A phenylalanine sits on a strand of this target, the HicB-like antitoxin of toxin-antitoxin system domain-containing protein from Campylobacterota, in a site that also holds tyrosines and many acidic side chains.

Target sequence: MEYIAFIHKEANSYVAVVPDLDYTSSFGNTFTEAVHNIVEACELYAEDEEILPIARSLEVLTKDEDLETNATPQLINIKIEKNVRINVMLPAGLLREVNTKAEETYHGNRSAYIQDLMQRDIAMQI

The starting minibinder has 76 residues: QSLYDYFVKHVDFKSPNRVVAKLGLIYRKLYGPPKKLRRKLIRAQMKLREKLKERGVEDFTPEEIMELFEKYLEEQ

The two are predicted to dock like this:
């Protein structure tokens, strides 16, 4: 999903802002670092939002008085990974063990426990 | 207090950059976005990132990290 970041230099750092993502901001010691960091920050923003705002055009965004006047526009692409609900059949005894483990190590979050197991198994195949 | 609970549950302490980005998102939602406040937040994030890089993120509890961030924010 694409958005426009605005990057300006401030003292010894580069600051990046994405107005359409609630002015999500990040920074880096170089322009390239600031770009990488703003993408990461925007992906964190997207994790908590059910619906993302529609990206406005550069022509509209350049009229934003809350942006620095000498900022450089940069097109960024963010990855949006949303949880998808699935239905599965599990033995009842196994599910009780999964629930117990999730309480001990995942604050009762069964889905987080299962996702961690799946990610670890998938990563071993690479 | 709910901010602490949200921060602790949702922060992946893998890197200083992710920690400061998440704190920036939380505090921006709390205080809204006047341009001057956004600049203060960024400067506090920069100071916190330097501290976390210096000592390592794992040297701090989540509570200590939020206390440091609030201290740096007050200094701006």
């Amino acid at each position: 999903m694409e958005y426009i970041a605005f990057i300006h230099k401030e003292a010894n750092s580069y600051v990046a802002v994405v107005p359409d993502l609630d002015y999500t901001s990040s920074f880096g010691n170089t322009f390239t670092e600031a770009v990488h960091n703003i993408v990461e920050a925007c992906e964190l923003y997207a994790e908590d939002e059910e619906i993302l705002p529609i990206a406005r055009s550069l022509e509209v965004l350049t009229k934003d008085e809350d942006l620095e006047t000498n900022a450089t526009p940069q097109l960024i692409n963010i990855k949006i990974e949303k949880n998808v609900r699935i239905n599965v059949m599990l033995p009842a005894g196994l599910l009780r063990e999964v629930n117990t483990k999730a309480e001990e190590t995942y604050h009762g979050n069964r889905s987080a426990y299962i996702q961690d197991l799946m990610q670890r198994d998938i990563a071993m195949q690479i | 207090q709910s901010l602490y609970d949200y921060f602790v549950k949702h922060v992946d302490f893998k890197s200083p950059n992710r920690v400061v980005a998440k704190l920036g998102l939380i505090y921006r939602k709390l205080y809204g976005p006047p341009k001057k406040l956004r600049r203060k937040l960024i400067r506090a994030q920069m100071k916190l990132r330097e501290k976390l890089k210096e000592r390592g993120v794992e040297d701090f509890t989540p509570e200590e990290i939020m206390e440091l961030f609030e201290k740096y924010l007050e200094e701006q």

All structures and outcomes here are predicted by a model, and none has been tested experimentally.

At the start, the binder's helix 2 lies against the target's helical stretch from Glu40 to Asp48, while its helix 3 covers the strands around that phenylalanine, Phe27. Each design is compared with the parent sequence, meaning the best so far, and only an improvement is carried forward.

Is predicted binding to the target preserved, improved, or reduced following Y6E in helix 1?

Result: Preserved. Binder Tyr6 only grazes target Asp48, and glutamate finds no lasting partner. Elsewhere, binder Lys35 gains a hydrogen bond to the target backbone at Glu65, while binder Arg28 loses its bond at Asp22.

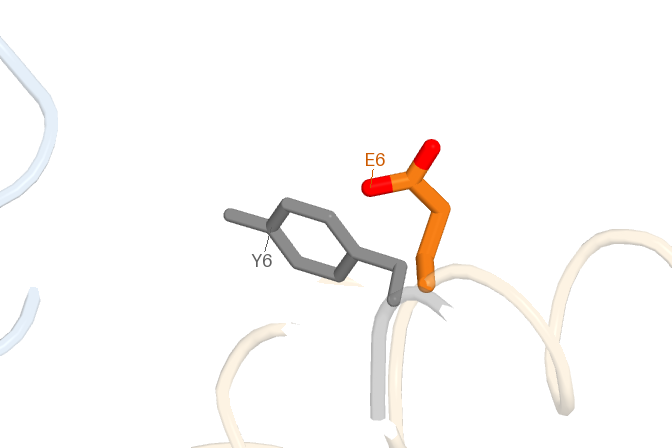
Y6E, with the old binder overlaid on the new pose; close-ups show old side chains in gray, new ones in orange and any target residues in blue. Only one of the repeated predictions is pictured each time, with dashes for its possible hydrogen bonds; the description keeps to bonds found in a majority of the models.

What would you expect if R18E were applied to helix 2?

Result: Expect weaker binding, likely. Binder Arg18 forms a salt bridge with target Glu40 and rests against Leu44, whereas glutamate merely brushes Leu44. Reversing the charge probably turns attraction to this acidic patch into repulsion.

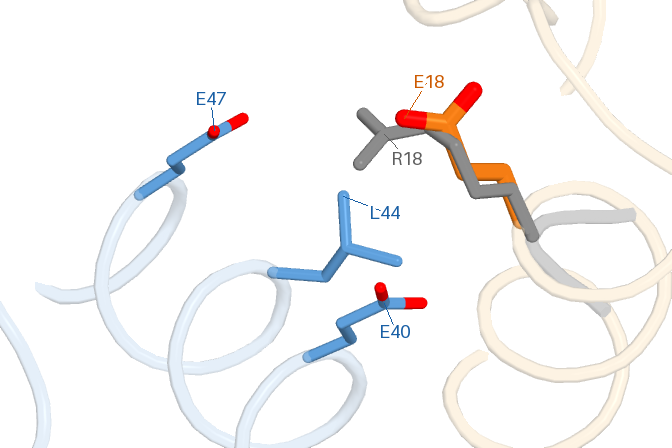
R18E with target Glu40, Leu44 and Glu47.

Does the loop mutation P33D leave binding unchanged?

Result: No, predicted binding goes down. Binder Pro33 has no stable contact to lose, yet with aspartate the model cannot settle on a bound arrangement. The contacts offer no explanation, though proline's rigidity may help shape the loop.

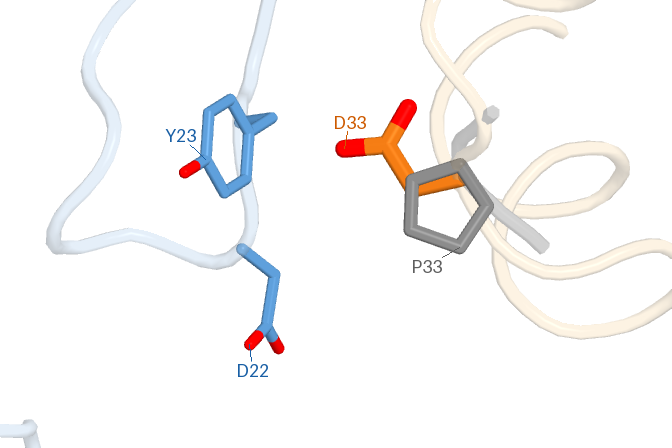
P33D with target Asp22 and Tyr23.

How would binding shift if the binder took on Y6F?

Result: It is predicted not to shift. Phenylalanine skims target Asp48 just as tyrosine does, so the hydroxyl at this helix 1 position appears dispensable.

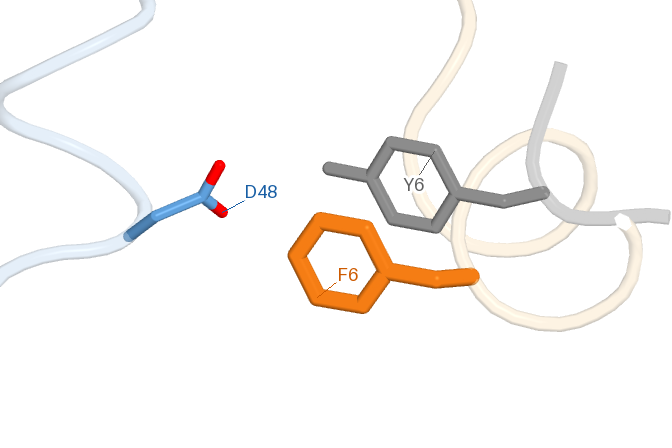
Y6F with target Asp48.

Is modelled binding preserved, improved, or reduced following R38F in helix 3?

Result: Reduced. Binder Arg38 lies against target Tyr23 and hydrogen-bonds to the backbone of Asp66. Phenylalanine keeps Tyr23 and adds target Val17 and Ser25 but cannot make that bond, and binder Arg18 loses its packing against target Glu40. The added ring contacts apparently do not repay these losses.

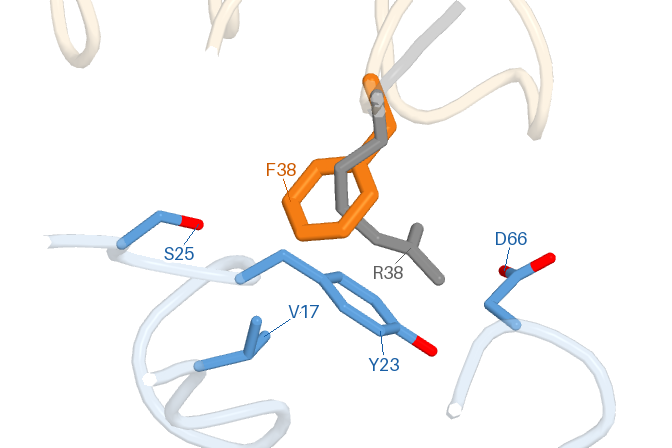
R38F with target Val17, Tyr23, Ser25 and Asp66.

What would you expect from K29R in helix 2?

Result: Expect roughly unchanged binding. Either side chain forms a salt bridge with target Glu49, suggesting that both positive groups serve. A new contact between binder Pro33 and target Tyr23 brings no evident benefit.

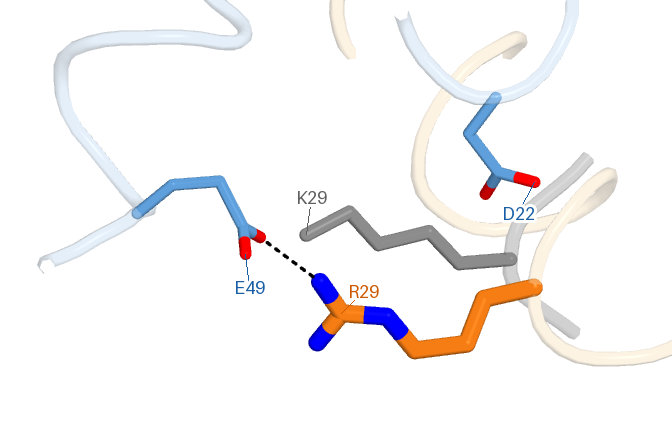
K29R with target Asp22 and Glu49.

Does P34S, in the loop before helix 3, leave binding unchanged?

Result: Yes, it is unchanged in the prediction. Neither proline nor serine engages the target steadily, and the loop seems to tolerate more flexibility here.

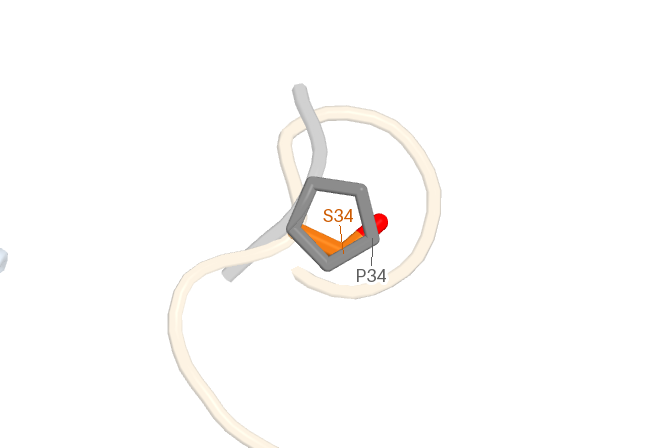
P34S, with no target residue near enough to draw.

How would binding shift if helix 3 took on R49I?

Result: It is expected to hold level. Isoleucine gives up binder Arg49's salt bridge with target Glu33 and its contact with Phe27, and binder Val20 and Ile42 lose some packing too. Meanwhile, binder Asn17 gains hydrogen bonds to target Ser26 and the Asn37 backbone, which may compensate.

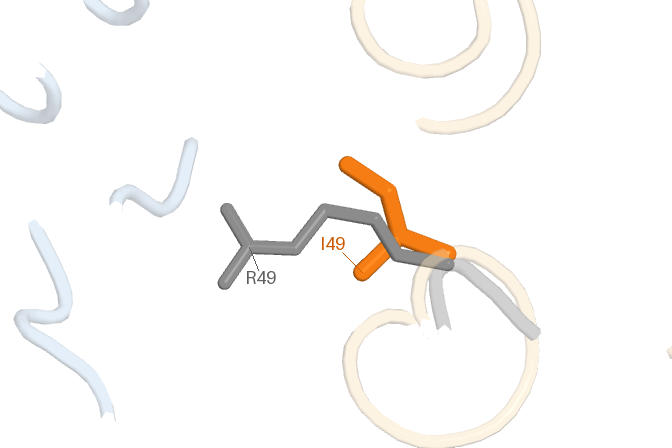
R49I, with the old binder overlaid on the new pose.

Is computed binding preserved, improved, or reduced following L25V in helix 2?

Result: Preserved. Binder Leu25 touches target Thr24, Leu44 and Tyr45, while the shorter valine reaches only Tyr45. Binder Val20 also slips off target Phe27. Leucine's extra packing seems to be worth little.

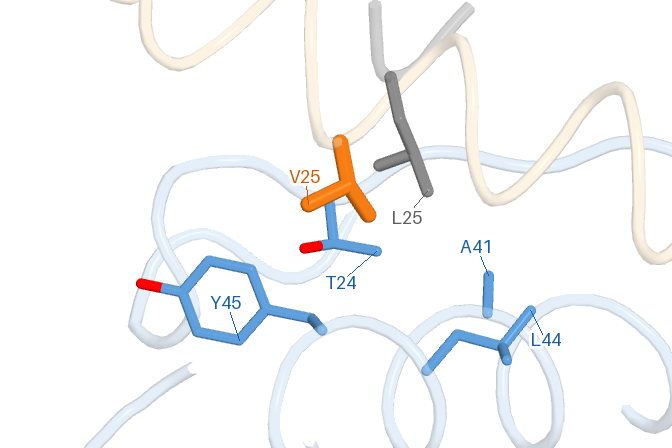
L25V with target Thr24, Ala41, Leu44 and Tyr45.

What would you expect if V11G were applied to the loop after helix 1?

Result: Expect stronger binding, probably. Neither valine nor glycine holds a contact with the target. Elsewhere, binder Lys35 gains a salt bridge with target Glu68, and binder Arg28 loses its hydrogen bond to the backbone of target Asp22. This exchange does not clearly explain the gain, although glycine may let the loop relax. V11G joins the parent sequence.

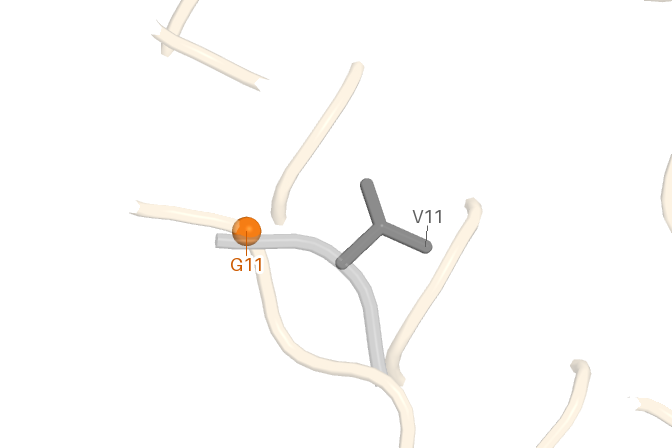
V11G, with no target residue near enough to draw.

Does R28L in helix 2 leave binding unchanged?

Result: Yes, predicted binding is about the same. Binder Arg28 leans on target Tyr23 and Thr24 and hydrogen-bonds to the Tyr23 backbone, whereas leucine only skims that stretch. Binder Ile42 picks up target Ser26, and binder Arg49 loses a bond to the backbone of target Phe27. Arg28's contacts appear expendable in this parent.

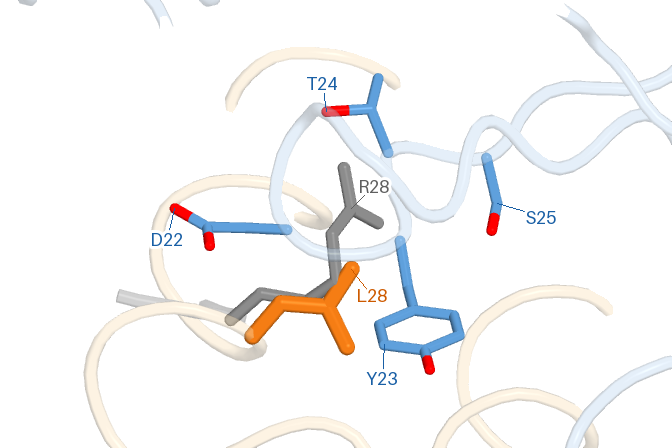
R28L with target Asp22, Tyr23, Thr24 and Ser25.

How would binding shift if the binder took on R49Y?

Result: It is predicted to strengthen. Binder Arg49 pairs with target Glu33 and meets Phe27 through packing and a backbone hydrogen bond. Tyrosine lies against target Phe27 and Gly28 and hydrogen-bonds to Glu33 and Asn37. A ring tipped with a hydroxyl plausibly suits this aromatic patch with its polar rim.

Helix 2 adjusts as well: binder Asn17 gains bonds to target Ser26 and the Asn37 backbone, and binder Arg18 meets target Leu44, while binder Leu25 and Arg28 let go of target Thr24 and Tyr23, respectively. R49Y is carried forward.

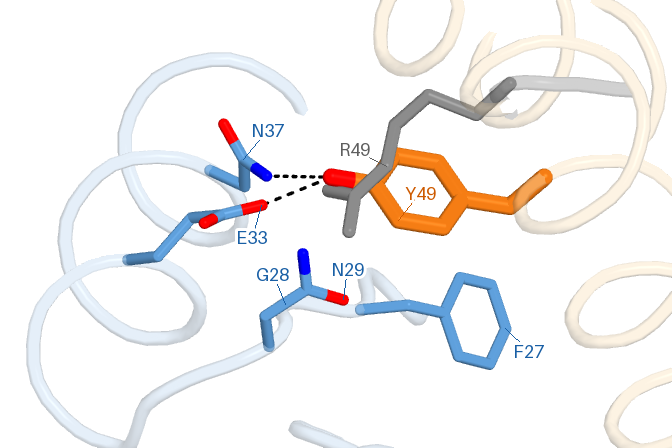
R49Y with target Phe27, Gly28, Glu33 and Asn37.

Is predicted binding preserved, improved, or reduced following K35R in helix 3?

Result: Preserved. Binder Lys35 rests against Asp66 in a target loop, and arginine forms a salt bridge with it. Both put a positive charge beside the acid, which may be all this position needs.

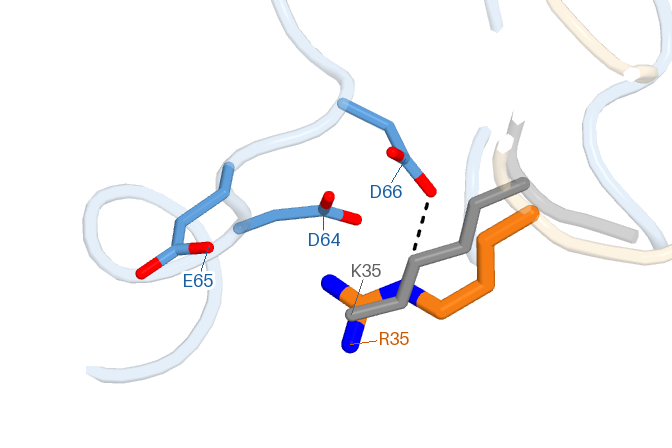
K35R with target Asp64, Glu65 and Asp66.

What would you expect if L25Y were applied to helix 2?

Result: Expect stronger binding, probably. Binder Leu25 sits against target Leu44 and Tyr45. Tyrosine leaves Leu44, keeps Tyr45 and extends to Asp48 and Glu49, hydrogen-bonding to the backbone of the former and the side chain of the latter. Binder Lys35 also gains a salt bridge with target Asp66. Since valine and leucine perform alike here, tyrosine's reach and polar tip are the likely advantage. L25Y enters the parent sequence.

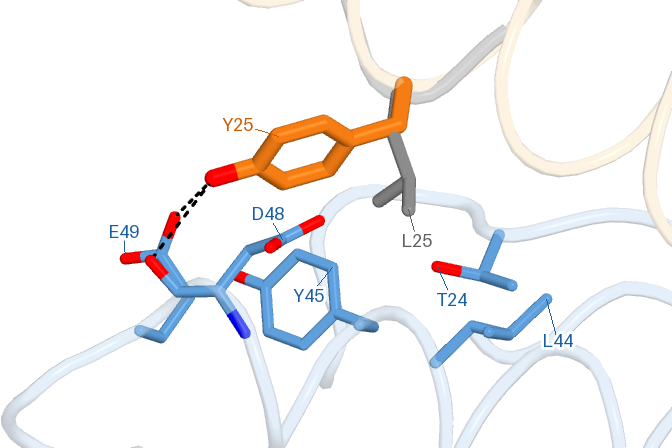
L25Y with target Leu44, Tyr45, Asp48 and Glu49.

Does K35L leave binding unchanged?

Result: No, computed binding goes down. Leucine still touches target Asp66 but cannot form lysine's salt bridge. Binder Arg38 pairs with Asp66 instead, and binder Met46 loses target Ser13. With arginine tolerated and leucine not, charge seems to matter at position 35.

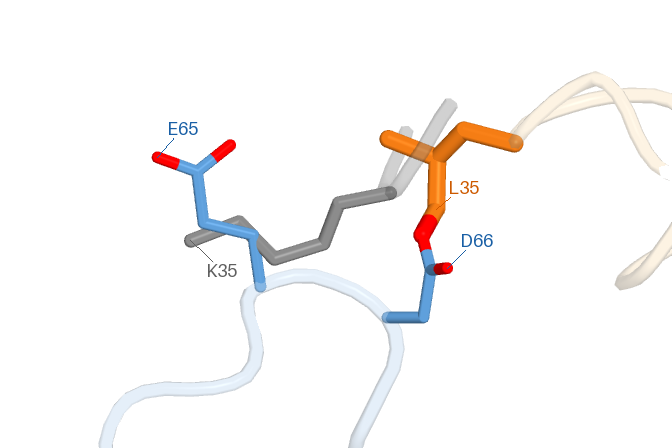
K35L with target Glu65 and Asp66.

How would binding shift if helix 2 took on K22Y?

Result: It is predicted to weaken. Binder Lys22's salt bridge with target Asp48 gives way to a glancing touch, and binder Tyr25 loses its bond to the Asp48 backbone. New salt bridges from binder Lys35 and Arg38 to target Glu65 and Asp66 apparently cannot replace that hold.

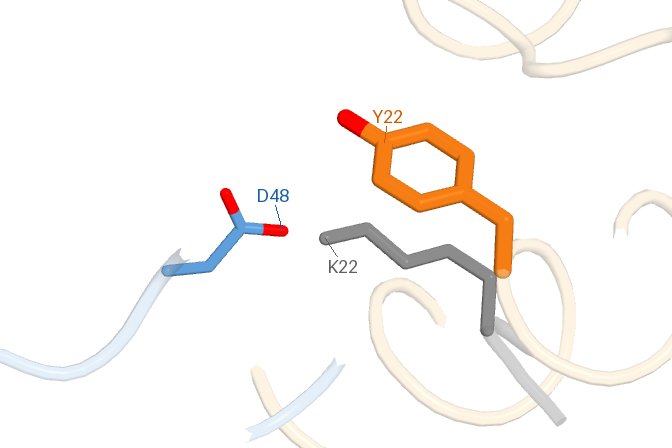
K22Y with target Asp48.

Is modelled binding preserved, improved, or reduced following N17Q in helix 2?

Result: Greatly reduced. Binder Asn17 nestles against target Asn37 and hydrogen-bonds to its backbone, as well as to Ser26 and Glu40. Glutamine keeps the Ser26 bond and the Asn37 packing but trades the other bonds for the backbone of target Phe27.

Despite new contacts elsewhere, binder Tyr25 loses its bond to the backbone of target Asp48, and binder Arg28 its salt bridge with target Asp22. Glutamine is just one methylene longer, which suggests a snug site where extra length displaces the helix.

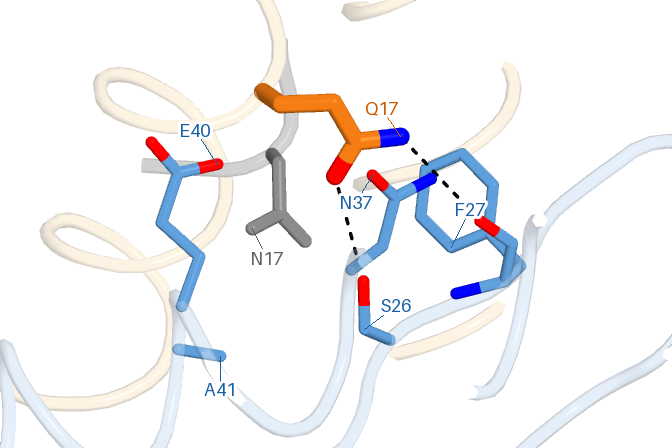
N17Q with target Ser26, Phe27, Asn37 and Glu40.

The best design combines V11G, L25Y and R49Y, and is predicted to bind far better than the start, with a confidently modelled interface.

Final sequence: QSLYDYFVKHGDFKSPNRVVAKLGYIYRKLYGPPKKLRRKLIRAQMKLYEKLKERGVEDFTPEEIMELFEKYLEEQ

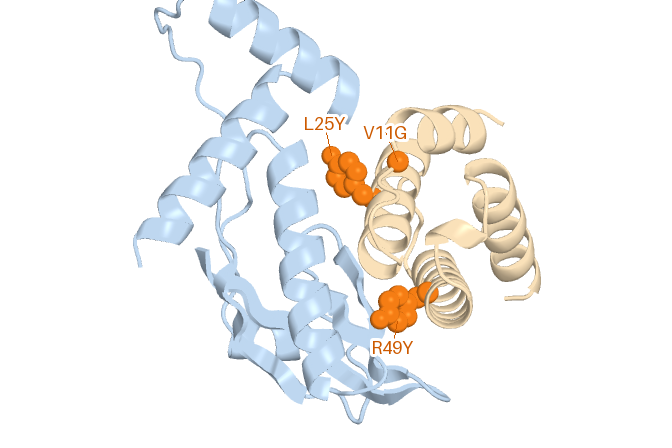
The final complex, with the target in pale blue, the binder in pale orange and the side chains that differ from the start as orange spheres.

Against this target, the predictions favor a binder whose helices 2 and 3 cover the aromatic residues and bond to their polar surroundings. Tyrosine suits binder positions 25 and 49, where it rests against target Tyr45 and Phe27, respectively, and reaches nearby glutamates. Binder Val20, Ile42, Gln45 and Met46 complete the packing around Phe27, though no design varies them. Position 17 favors the short amide of asparagine. Positive side chains are preferred at binder positions 18, 22 and 35, facing target Glu40, Asp48 and Asp66, and either lysine or arginine serves at 29. In the binder's loops, the predictions favor Gly11 and Pro33, for reasons the contacts leave open.

They argue against lengthening binder Asn17, reversing the charge of Arg18, putting aspartate at 33, or exchanging Lys22, Lys35 or Arg38 for the uncharged side chains tried here, even when the replacement touches more of the target.